Nanobody mutations against an HTH LytTR-type domain-containing protein

A lysine on a short strand marks this site on the target, an HTH LytTR-type domain-containing protein from Eubacteriales. Beside the strand lies a helix that presents leucines, a valine and more lysines. Every structure and binding effect described here is predicted by computation, not measured.

Target sequence, possibly one domain of the protein: MKSIEENNAPYISIMHQRCPLRVYLSTILYAETFKNAVYIHTDAGVFKTYITFEKFCESLCDLRFIGCYKGCVVNMDRVSKIHGDDFLMDNGERVQIRKRGGTKVKKSFLQYVLLKQVYLENKIS

Starting nanobody: QVQLQESGGGLVQPGGSLRLSCAASGSDFSNYYMGWYRQPPGKQREWVATILDDGGTLYADSVKGRFAISRDNAKNTVYLQMNDLKPEDTAVYYCNALYDKRMSWGQGTQVTVSS

This is the structural model for those sequences.
């Protein structure tokens, strides 16, 4: 097993329409649960997979994702800005931020942007 | 790249007030999130307040109800009104601008709350 795999982009494996599929984390805009399935919104479209939202979030295991309302996570790397009570995504979609506790979500996003900027500045220099 | 210049810091007694100003140079100020961070002596820089491009405001719990952030887009200026100041508010205060997930910082202004 070669060290190149240590540099591979992170992904999750899902079953979609009876086919295994790799979904790279960078392509995910947001994911939400409805009834008994998780709907993963990506650059390539929406993928439905039968998994609990809790197990889905455990599989992500990545700080870029934050819960914006019950049963929904958003990729903060794909957020352009906060507009009112929405995240405005870099593809033009809007993802609602919950009213109750929404200030904490907005604060976490601002902190994430700060921490990522510090990380990138240190790595480039 | 936007340049930011803070002013209005100084020495104030507990219970007093100060108003910080931050002048921004560059275009598109109305599209920026503007904010204030502070670095207390011997501690890491911490977030204080942010005003979004639509005028929405967010505050750290430690300053909520005592501090008020505002912006004047015609003057490219953001303000921090600090009331009921406490010794723990002593810090260097930094103006911050956020655009396109990139943050810019001012040089800082010292606020000291002491008798």
């Amino acid at each position: 097993m070669k060290s190149i795999e240590e540099n591979n982009a992170p992904y999750i494996s899902i079953m979609h329409q009876r086919c295994p599929l790799r979904v790279y984390l960078s392509t995910i805009l947001y994911a939400e649960t409805f009834k008994n399935a998780v709907y993963i919104h990506t650059d390539a479209g929406v993928f439905k997979t039968y998994i609990t939202f809790e197990k889905f979030c455990e599989s992500l295991c990545d700080l870029r994702f934050i819960g914006c309302y019950k049963g929904c996570v958003v990729n903060m790397d794909r957020v352009s800005k906060i507009h009112g009570d929405d995240f405005l995504m870099d593809n033009g979609e809007r993802v609602q931020i919950r009213k109750r506790g929404g200030t904490k979500v907005k604060k976490s996003f601002l902190q994430y942007v700060l921490l990522k900027q510090v990380y990138l500045e240190n790595k480039i220099s | 790249q936007v340049q930011l210049q803070e002013s209005g810091g100084g020495l104030v007694q507990p219970g007093g007030s100060l108003r910080l100003s931050c002048a921004a140079s560059g275009s598109d100020f109305s599209n920026y999130y503007m904010g204030w961070y502070r670095q207390p002596p011997g501690k890491q820089r911490e977030w204080v307040a942010t005003i979004l491009d639509d005028g929405g405001t967010l505050y750290a719990d430690s300053v909520k109800g005592r501090f008020a952030i505002s912006r004047d887009n015609a003057k490219n200026t953001v303000y921090l009104q600090m009331n009921d100041l406490k010794p723990e508010d002593t810090a260097v205060y930094y103006c911050n601008a956020l655009y396109d997930k990139r943050m810019s910082w001012g040089q800082g202004t010292q606020v000291t709350v002491s008798s």

Numbering is sequential along each chain and follows no antibody scheme. In the starting model, binder Asp53 forms a salt bridge with the strand lysine, Lys81, and binder Asp61 forms another with Lys107 on the helix. The target's Leu110, Val113 and Leu114 meet residues from the nanobody's CDR2, CDR3 and framework.

1. Lys101→Asn and Met103→Leu, both in CDR3, rank worse than the starting design, which remains the current lead. Lys101 hydrogen-bonds to the backbone of target Asp77, while Met103 lies against target Val113, Leu114 and Gln117. The variant cannot be placed reliably on the target, so its contacts are unknown, and this pair alone cannot show which mutation is responsible.

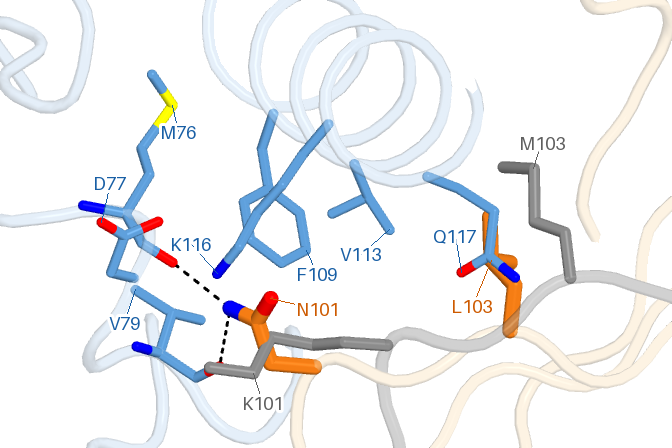
Lys101→Asn and Met103→Leu near target Asp77, Val113 and Gln117, with old side chains gray, new ones orange and target residues blue. These views use one predicted model apiece and draw its polar contacts as dashes; the text counts only contacts that most of the models share.

2. Lys101→Asn alone also scores below the starting design and is dropped. Again there is no dependable model of the complex. The shorter, neutral side chain may miss the backbone of target Asp77 in this setting, but no contacts are available to confirm it.

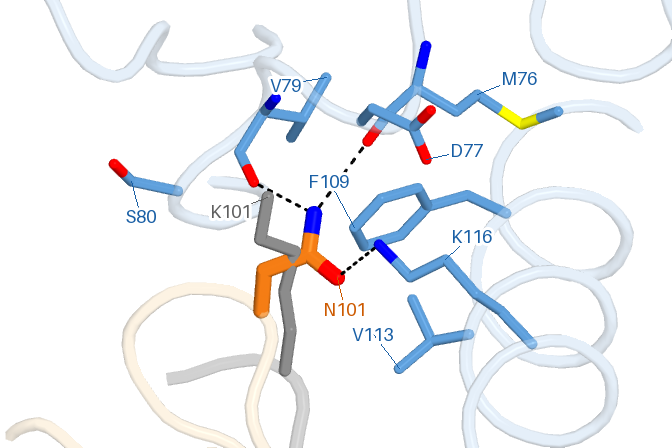
Lys101→Asn with target Met76, Asp77, Val79 and Ser80.

3. Tyr33→Asp in CDR1 has a strongly positive predicted effect and gives a new lead. Both side chains rest against target Lys81 and hydrogen-bond to the backbone of target Ile82. Around them, the binder gains hydrogen bonds from the Asn31 backbone to target Lys81 and from Asp53 to target His83, and Trp47 now meets target Leu110. Binder Lys101 loses its bond to target Asp77. A small polar residue probably lets the nanobody settle closer to the strand than the aromatic ring allows.

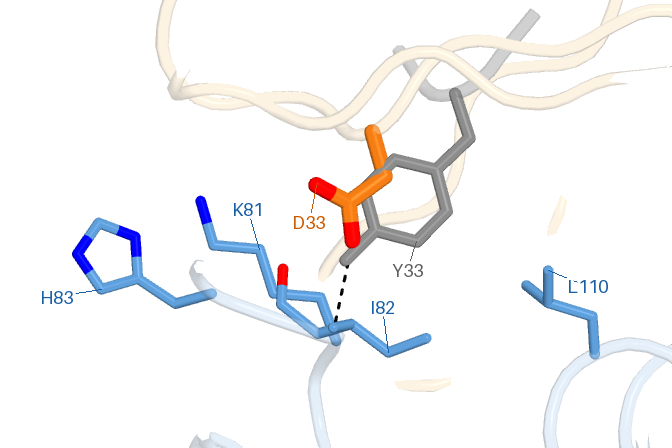
Tyr33→Asp with target Lys81, Ile82, His83 and Leu110.

4. Leu58→Trp in CDR2 with Lys101→Glu in CDR3 is predicted to be severely damaging, and neither is kept. In the current lead, Leu58 touches target Lys106, while Lys101 lies against target Arg78 and forms a salt bridge with target Asp90. The variant yields no trustworthy arrangement. Glutamate could repel Asp90 and tryptophan could crowd the helix, but their effects cannot be separated.

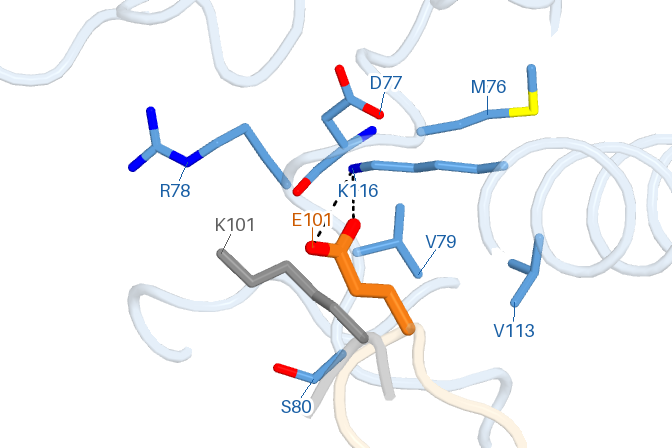
Lys101→Glu with target Asp77, Arg78 and Ser80.

5. Tyr99→Gly and Lys101→Asn, both in CDR3, come out ahead in the prediction and are carried forward. Tyr99 leans on target Lys81, whereas glycine only grazes target Ser80. Asn101 gives up the salt bridge to target Asp90 but keeps the backbone pairing with Ser80, contacts target Asp77 and hydrogen-bonds to the backbone of target Met76 and Val79. Since the same asparagine ranks worse in variant 2, context seems to matter. Glycine may free the loop to position it, although Asp33 is also present now and neither new mutation can take the credit alone.

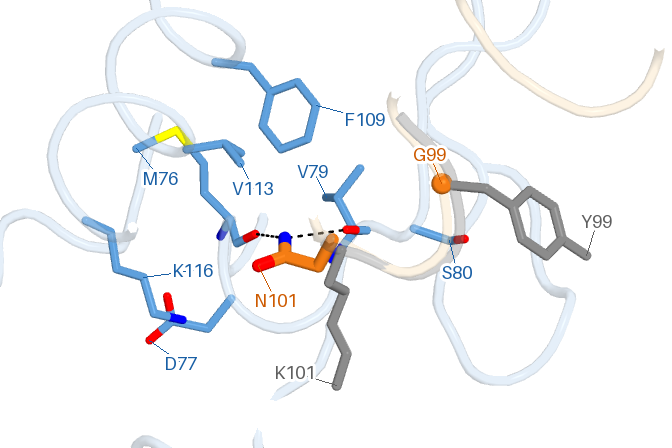
Tyr99→Gly and Lys101→Asn with target Met76, Asp77, Val79 and Ser80.

6. Asp33→Asn is predicted to be tolerated, with no gain, so the current lead keeps aspartate. The amide preserves the hydrogen bond to the backbone of target Ile82 but no longer presses against target Lys81. This suggests that compact shape and hydrogen bonding matter more here than negative charge.

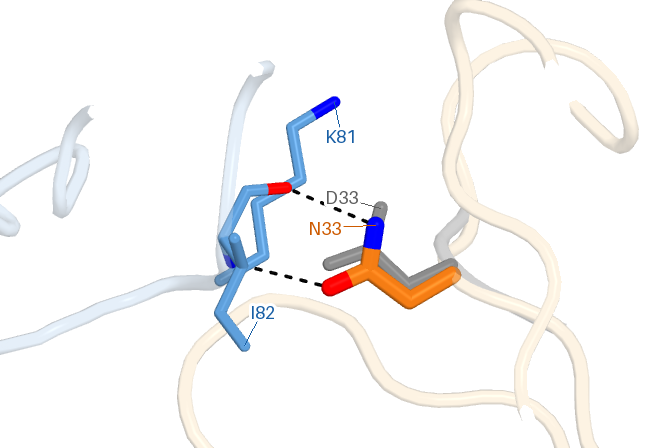
Asp33→Asn beside target Lys81 and Ile82.

7. Gly99→Arg with Asn101→Thr scores far below the current lead and is discarded. Arginine finds no lasting partner, and threonine only brushes target Val79, Ser80 and Val113, without asparagine's hydrogen bonds. Binder Asp33 and Asp53 also lose their packing against target Lys81 and His83, respectively. A bulky cation near Lys81, a branched residue in the loop, or both may disturb the fit along the strand.

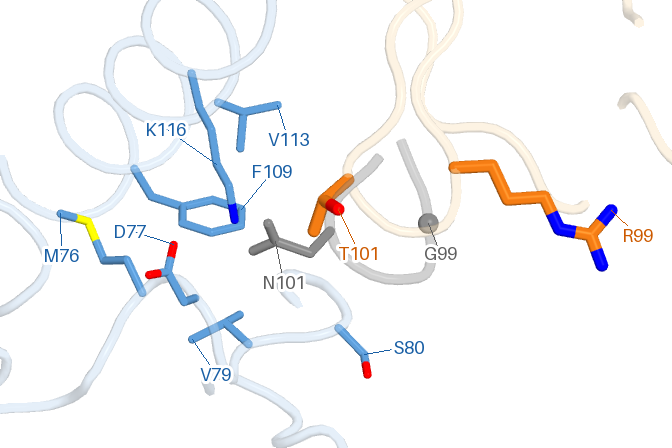
Gly99→Arg and Asn101→Thr with target Met76, Val79, Ser80 and Val113.

8. Met103→Asn in CDR3 is predicted to be advantageous and joins the current lead. Methionine covers target Leu110, Val113 and Leu114, and its backbone bonds to target Gln117. Asparagine instead hydrogen-bonds to the backbone of Val113. The binder's framework gains contacts on this helix: Tyr37 bonds to the Leu110 backbone and touches Val113, while Arg45 meets Leu114. The smaller residue apparently makes room for them, outweighing the contacts lost from binder Asp100 to target Ser80 and from binder Asn101 to target Met76 and Asp77.

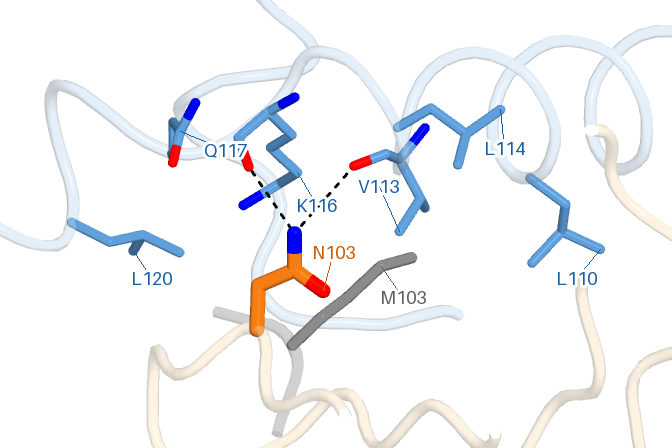
Met103→Asn with target Leu110, Val113, Leu114 and Gln117.

9. Thr50→Ile in CDR2 ranks worse, and threonine stays. Either residue sits against target Leu110. With isoleucine, the binder gains backbone hydrogen bonds to target Gln111 and Ser80, but its Trp47, Leu58 and Leu98 lose packing against target Gln111, Leu110 and Phe109, respectively. The extra bulk may shift a helix contact that is already snug.

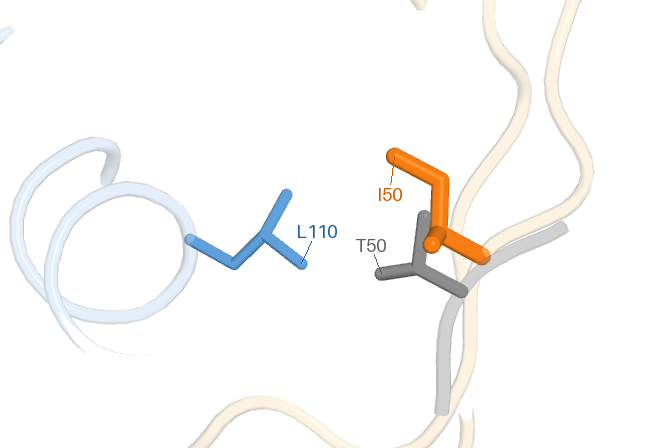
Thr50→Ile beside target Leu110.

10. Asn31→Asp in CDR1 scores level with the current lead and is not adopted. Both residues hydrogen-bond to target Lys81 through their own backbone, which probably explains why a negative side chain adds nothing evident.

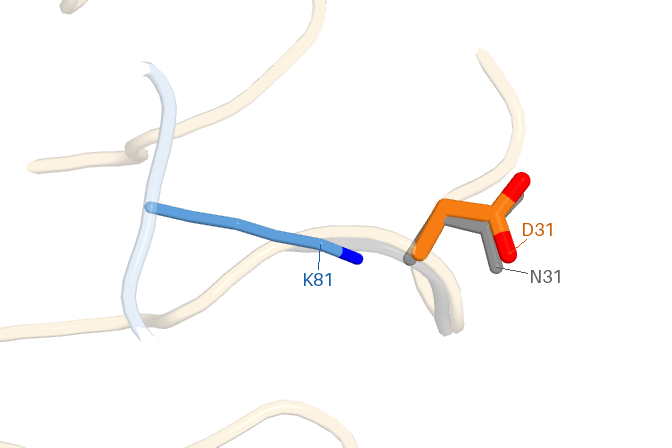
Asn31→Asp beside target Lys81.

11. Asp33→Tyr, a return to the starting residue, comes out far behind in the prediction, so aspartate stays. Asp33 contacts target Lys81 and the Ile82 backbone, whereas the tyrosine variant has no convincing placement on the target. Together with variants 3 and 6, this suggests that the ring is too bulky for a close fit at the strand.

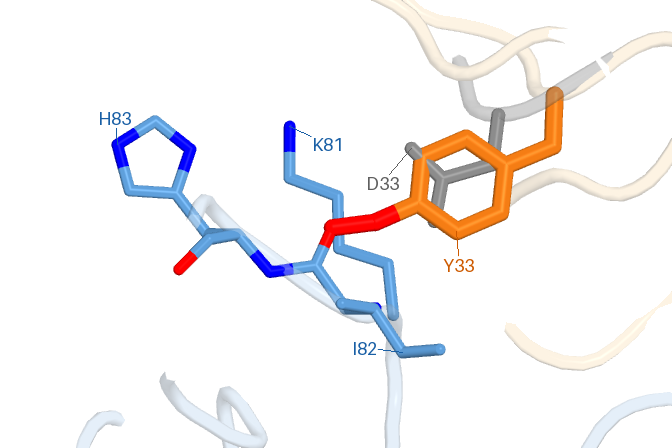
Asp33→Tyr with target Lys81, Ile82 and His83.

12. For Asn101→Ser the predicted effect is neutral, and the current lead is unchanged. In that lead, Asn101 hydrogen-bonds to target Ser80 and the backbone of target Asp90. Serine holds no persistent contact, and binder Asn103 loses its bond to target Val113. A new backbone pairing between binder Gly99 and Ser80 may compensate, so the asparagine's bonds appear dispensable here.

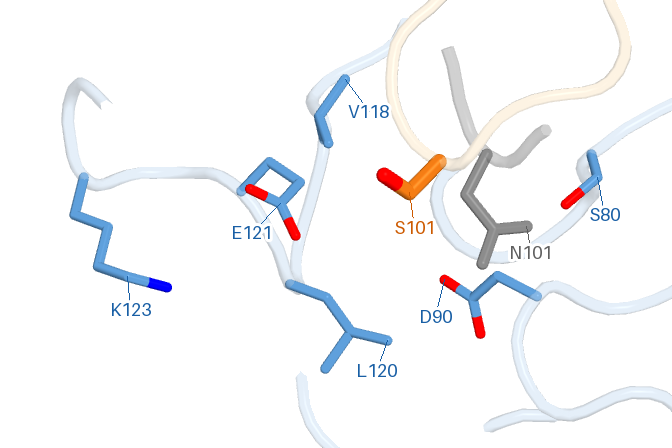
Asn101→Ser with target Ser80, Asp90 and Val118.

13. Tyr59→Lys in CDR2 and Arg102→Ser in CDR3 rank about the same as the current lead and are not retained. Position 59 keeps its backbone hydrogen bond to target Lys107. Arg102 rests on target Ile124, while serine only skims target Val118, suggesting that the arginine's contact contributes little.

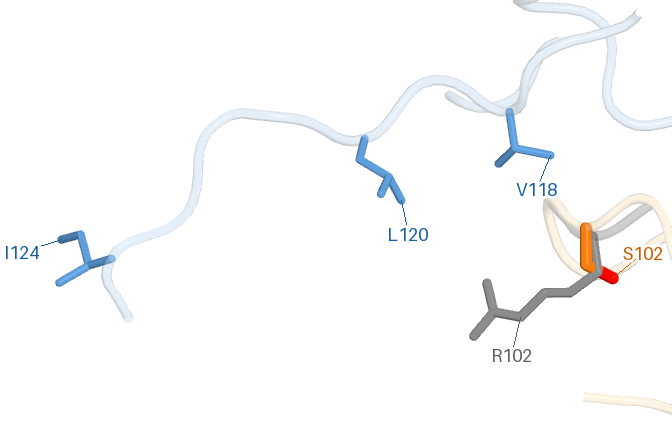
Arg102→Ser with target Val118, Leu120 and Ile124.

14. Asn31→Ser comes out even in the prediction, and asparagine stays. The bond from the binder's backbone to target Lys81 survives, as in variant 10. These small polar side chains seem interchangeable at this position.

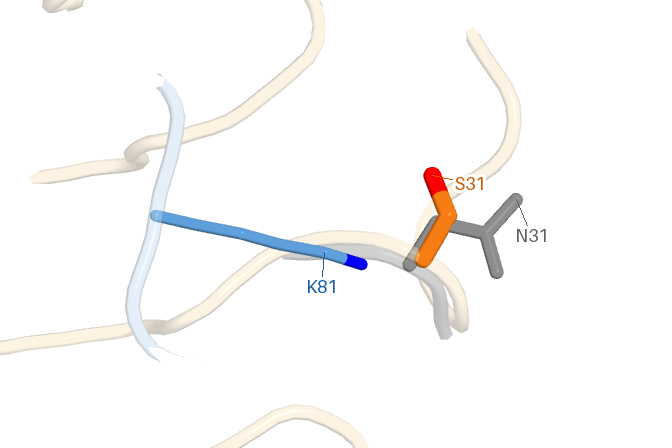
Asn31→Ser beside target Lys81.

15. Asp53→Ser in CDR2 with Leu98→Thr in CDR3 has a strongly negative predicted effect and is rejected. Asp53 makes a salt bridge with target Lys81 and a hydrogen bond to target His83, whereas serine offers only a hydrogen bond to Lys81. Leu98 nestles against target Phe109 and Val113, while threonine makes only glancing contacts. A new bond from binder Asp54 to the backbone of target Gly84 does not rescue the variant. Lost charge pairing and lost hydrophobic contact may both contribute.

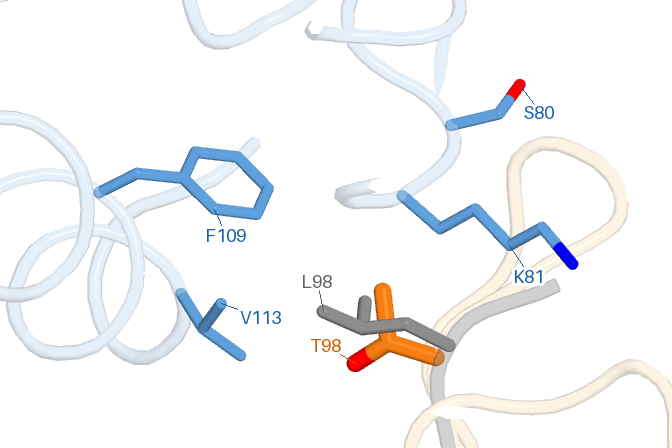
Leu98→Thr with target Ser80, Lys81, Phe109 and Val113.

16. Leu98→Phe scores below the current lead, which keeps leucine. The ring still touches target Phe109 but trades Val113 for Ser80 and Lys81 on the strand. Binder Asp33 stops packing against Lys81, and binder Asn101 loses hydrogen bonds to target Ser80 and Asp90. New contacts, including a bond from Asn101 to target Lys116, do not make up the difference. The ring probably fits less well between strand and helix.

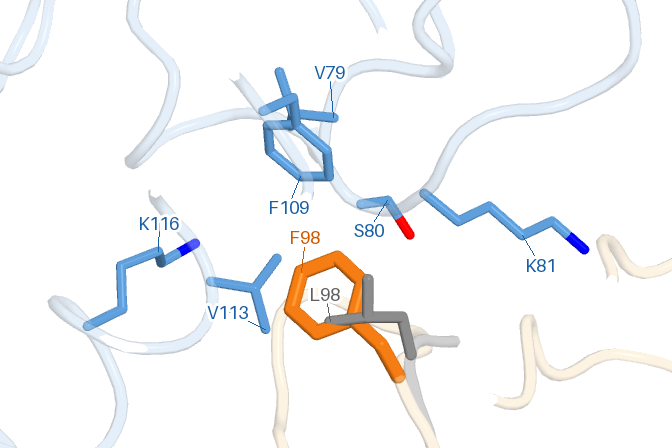
Leu98→Phe with target Ser80, Lys81, Phe109 and Val113.

17. Asp53→Leu is predicted to be damaging and is set aside. Leucine scarcely reaches target Lys81 and can replace neither the salt bridge to it nor the hydrogen bond to target His83. Binder Asp33 also loses its contact with Lys81, and binder Asn101 its bond to target Asp90. This single mutation supports the inference that the strand prefers a polar, probably acidic, partner here.

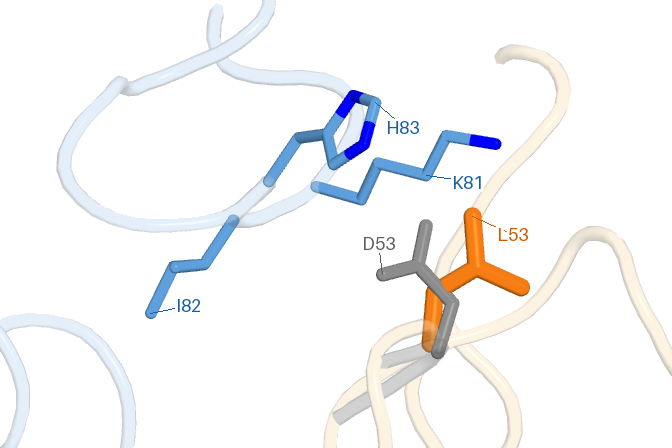
Asp53→Leu with target Lys81, Ile82 and His83.

18. Tyr59→His ranks alongside the current lead and does not replace it. Like tyrosine and lysine, histidine bonds to target Lys107 through its backbone, so the side chain appears to matter little.

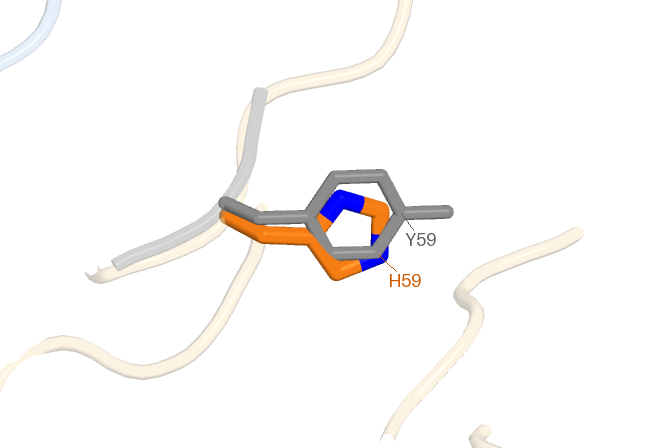
Tyr59→His, with no target residue near enough to be drawn.

The best design overall is variant 8, which carries Tyr33→Asp, Tyr99→Gly, Lys101→Asn and Met103→Asn. It ranks far better than the starting nanobody, and its interface is predicted with confidence.

Final sequence: QVQLQESGGGLVQPGGSLRLSCAASGSDFSNYDMGWYRQPPGKQREWVATILDDGGTLYADSVKGRFAISRDNAKNTVYLQMNDLKPEDTAVYYCNALGDNRNSWGQGTQVTVSS

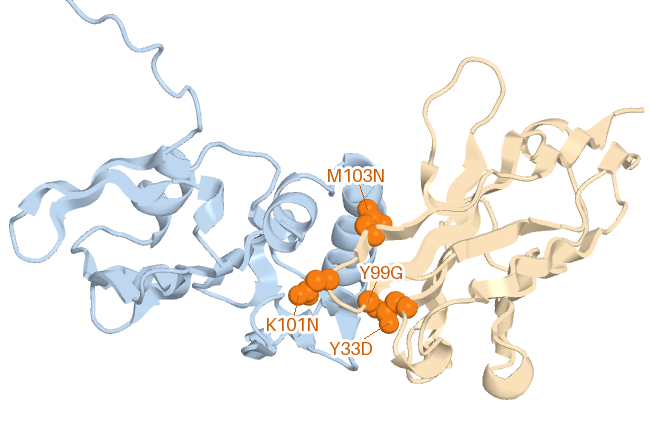
The whole final complex, with the target pale blue, the binder pale orange and side chains that differ from the start as orange spheres.

The predictions favor a binder that meets the target's strand with compact polar residues and its helix with closely fitted packing. At the strand, they favor aspartate or asparagine at binder position 33, bonding to the backbone of target Ile82, and aspartate at 53, pairing with target Lys81 and His83. At the helix, they favor leucine at binder position 98 against target Phe109 and Val113, and threonine at 50 against target Leu110. Asparagine at binder position 103 appears to let framework Tyr37 and Arg45 join Trp47 and Trp105 on the helix. These framework contacts, like the salt bridge from binder Asp61 to target Lys107, are modelled but not tested by mutation.

In CDR3, Gly99 and Asn101 are favored as a pair, although serine is tolerated at 101 in the final design. Binder positions 31 and 59 make contact through their backbones and accept every substitution tried. The predictions argue against extra bulk in the form of tyrosine at 33, isoleucine at 50 or phenylalanine at 98, and against nonpolar leucine at 53. They also strongly disfavor the binder combinations Trp58 with Glu101, Arg99 with Thr101, and Ser53 with Thr98.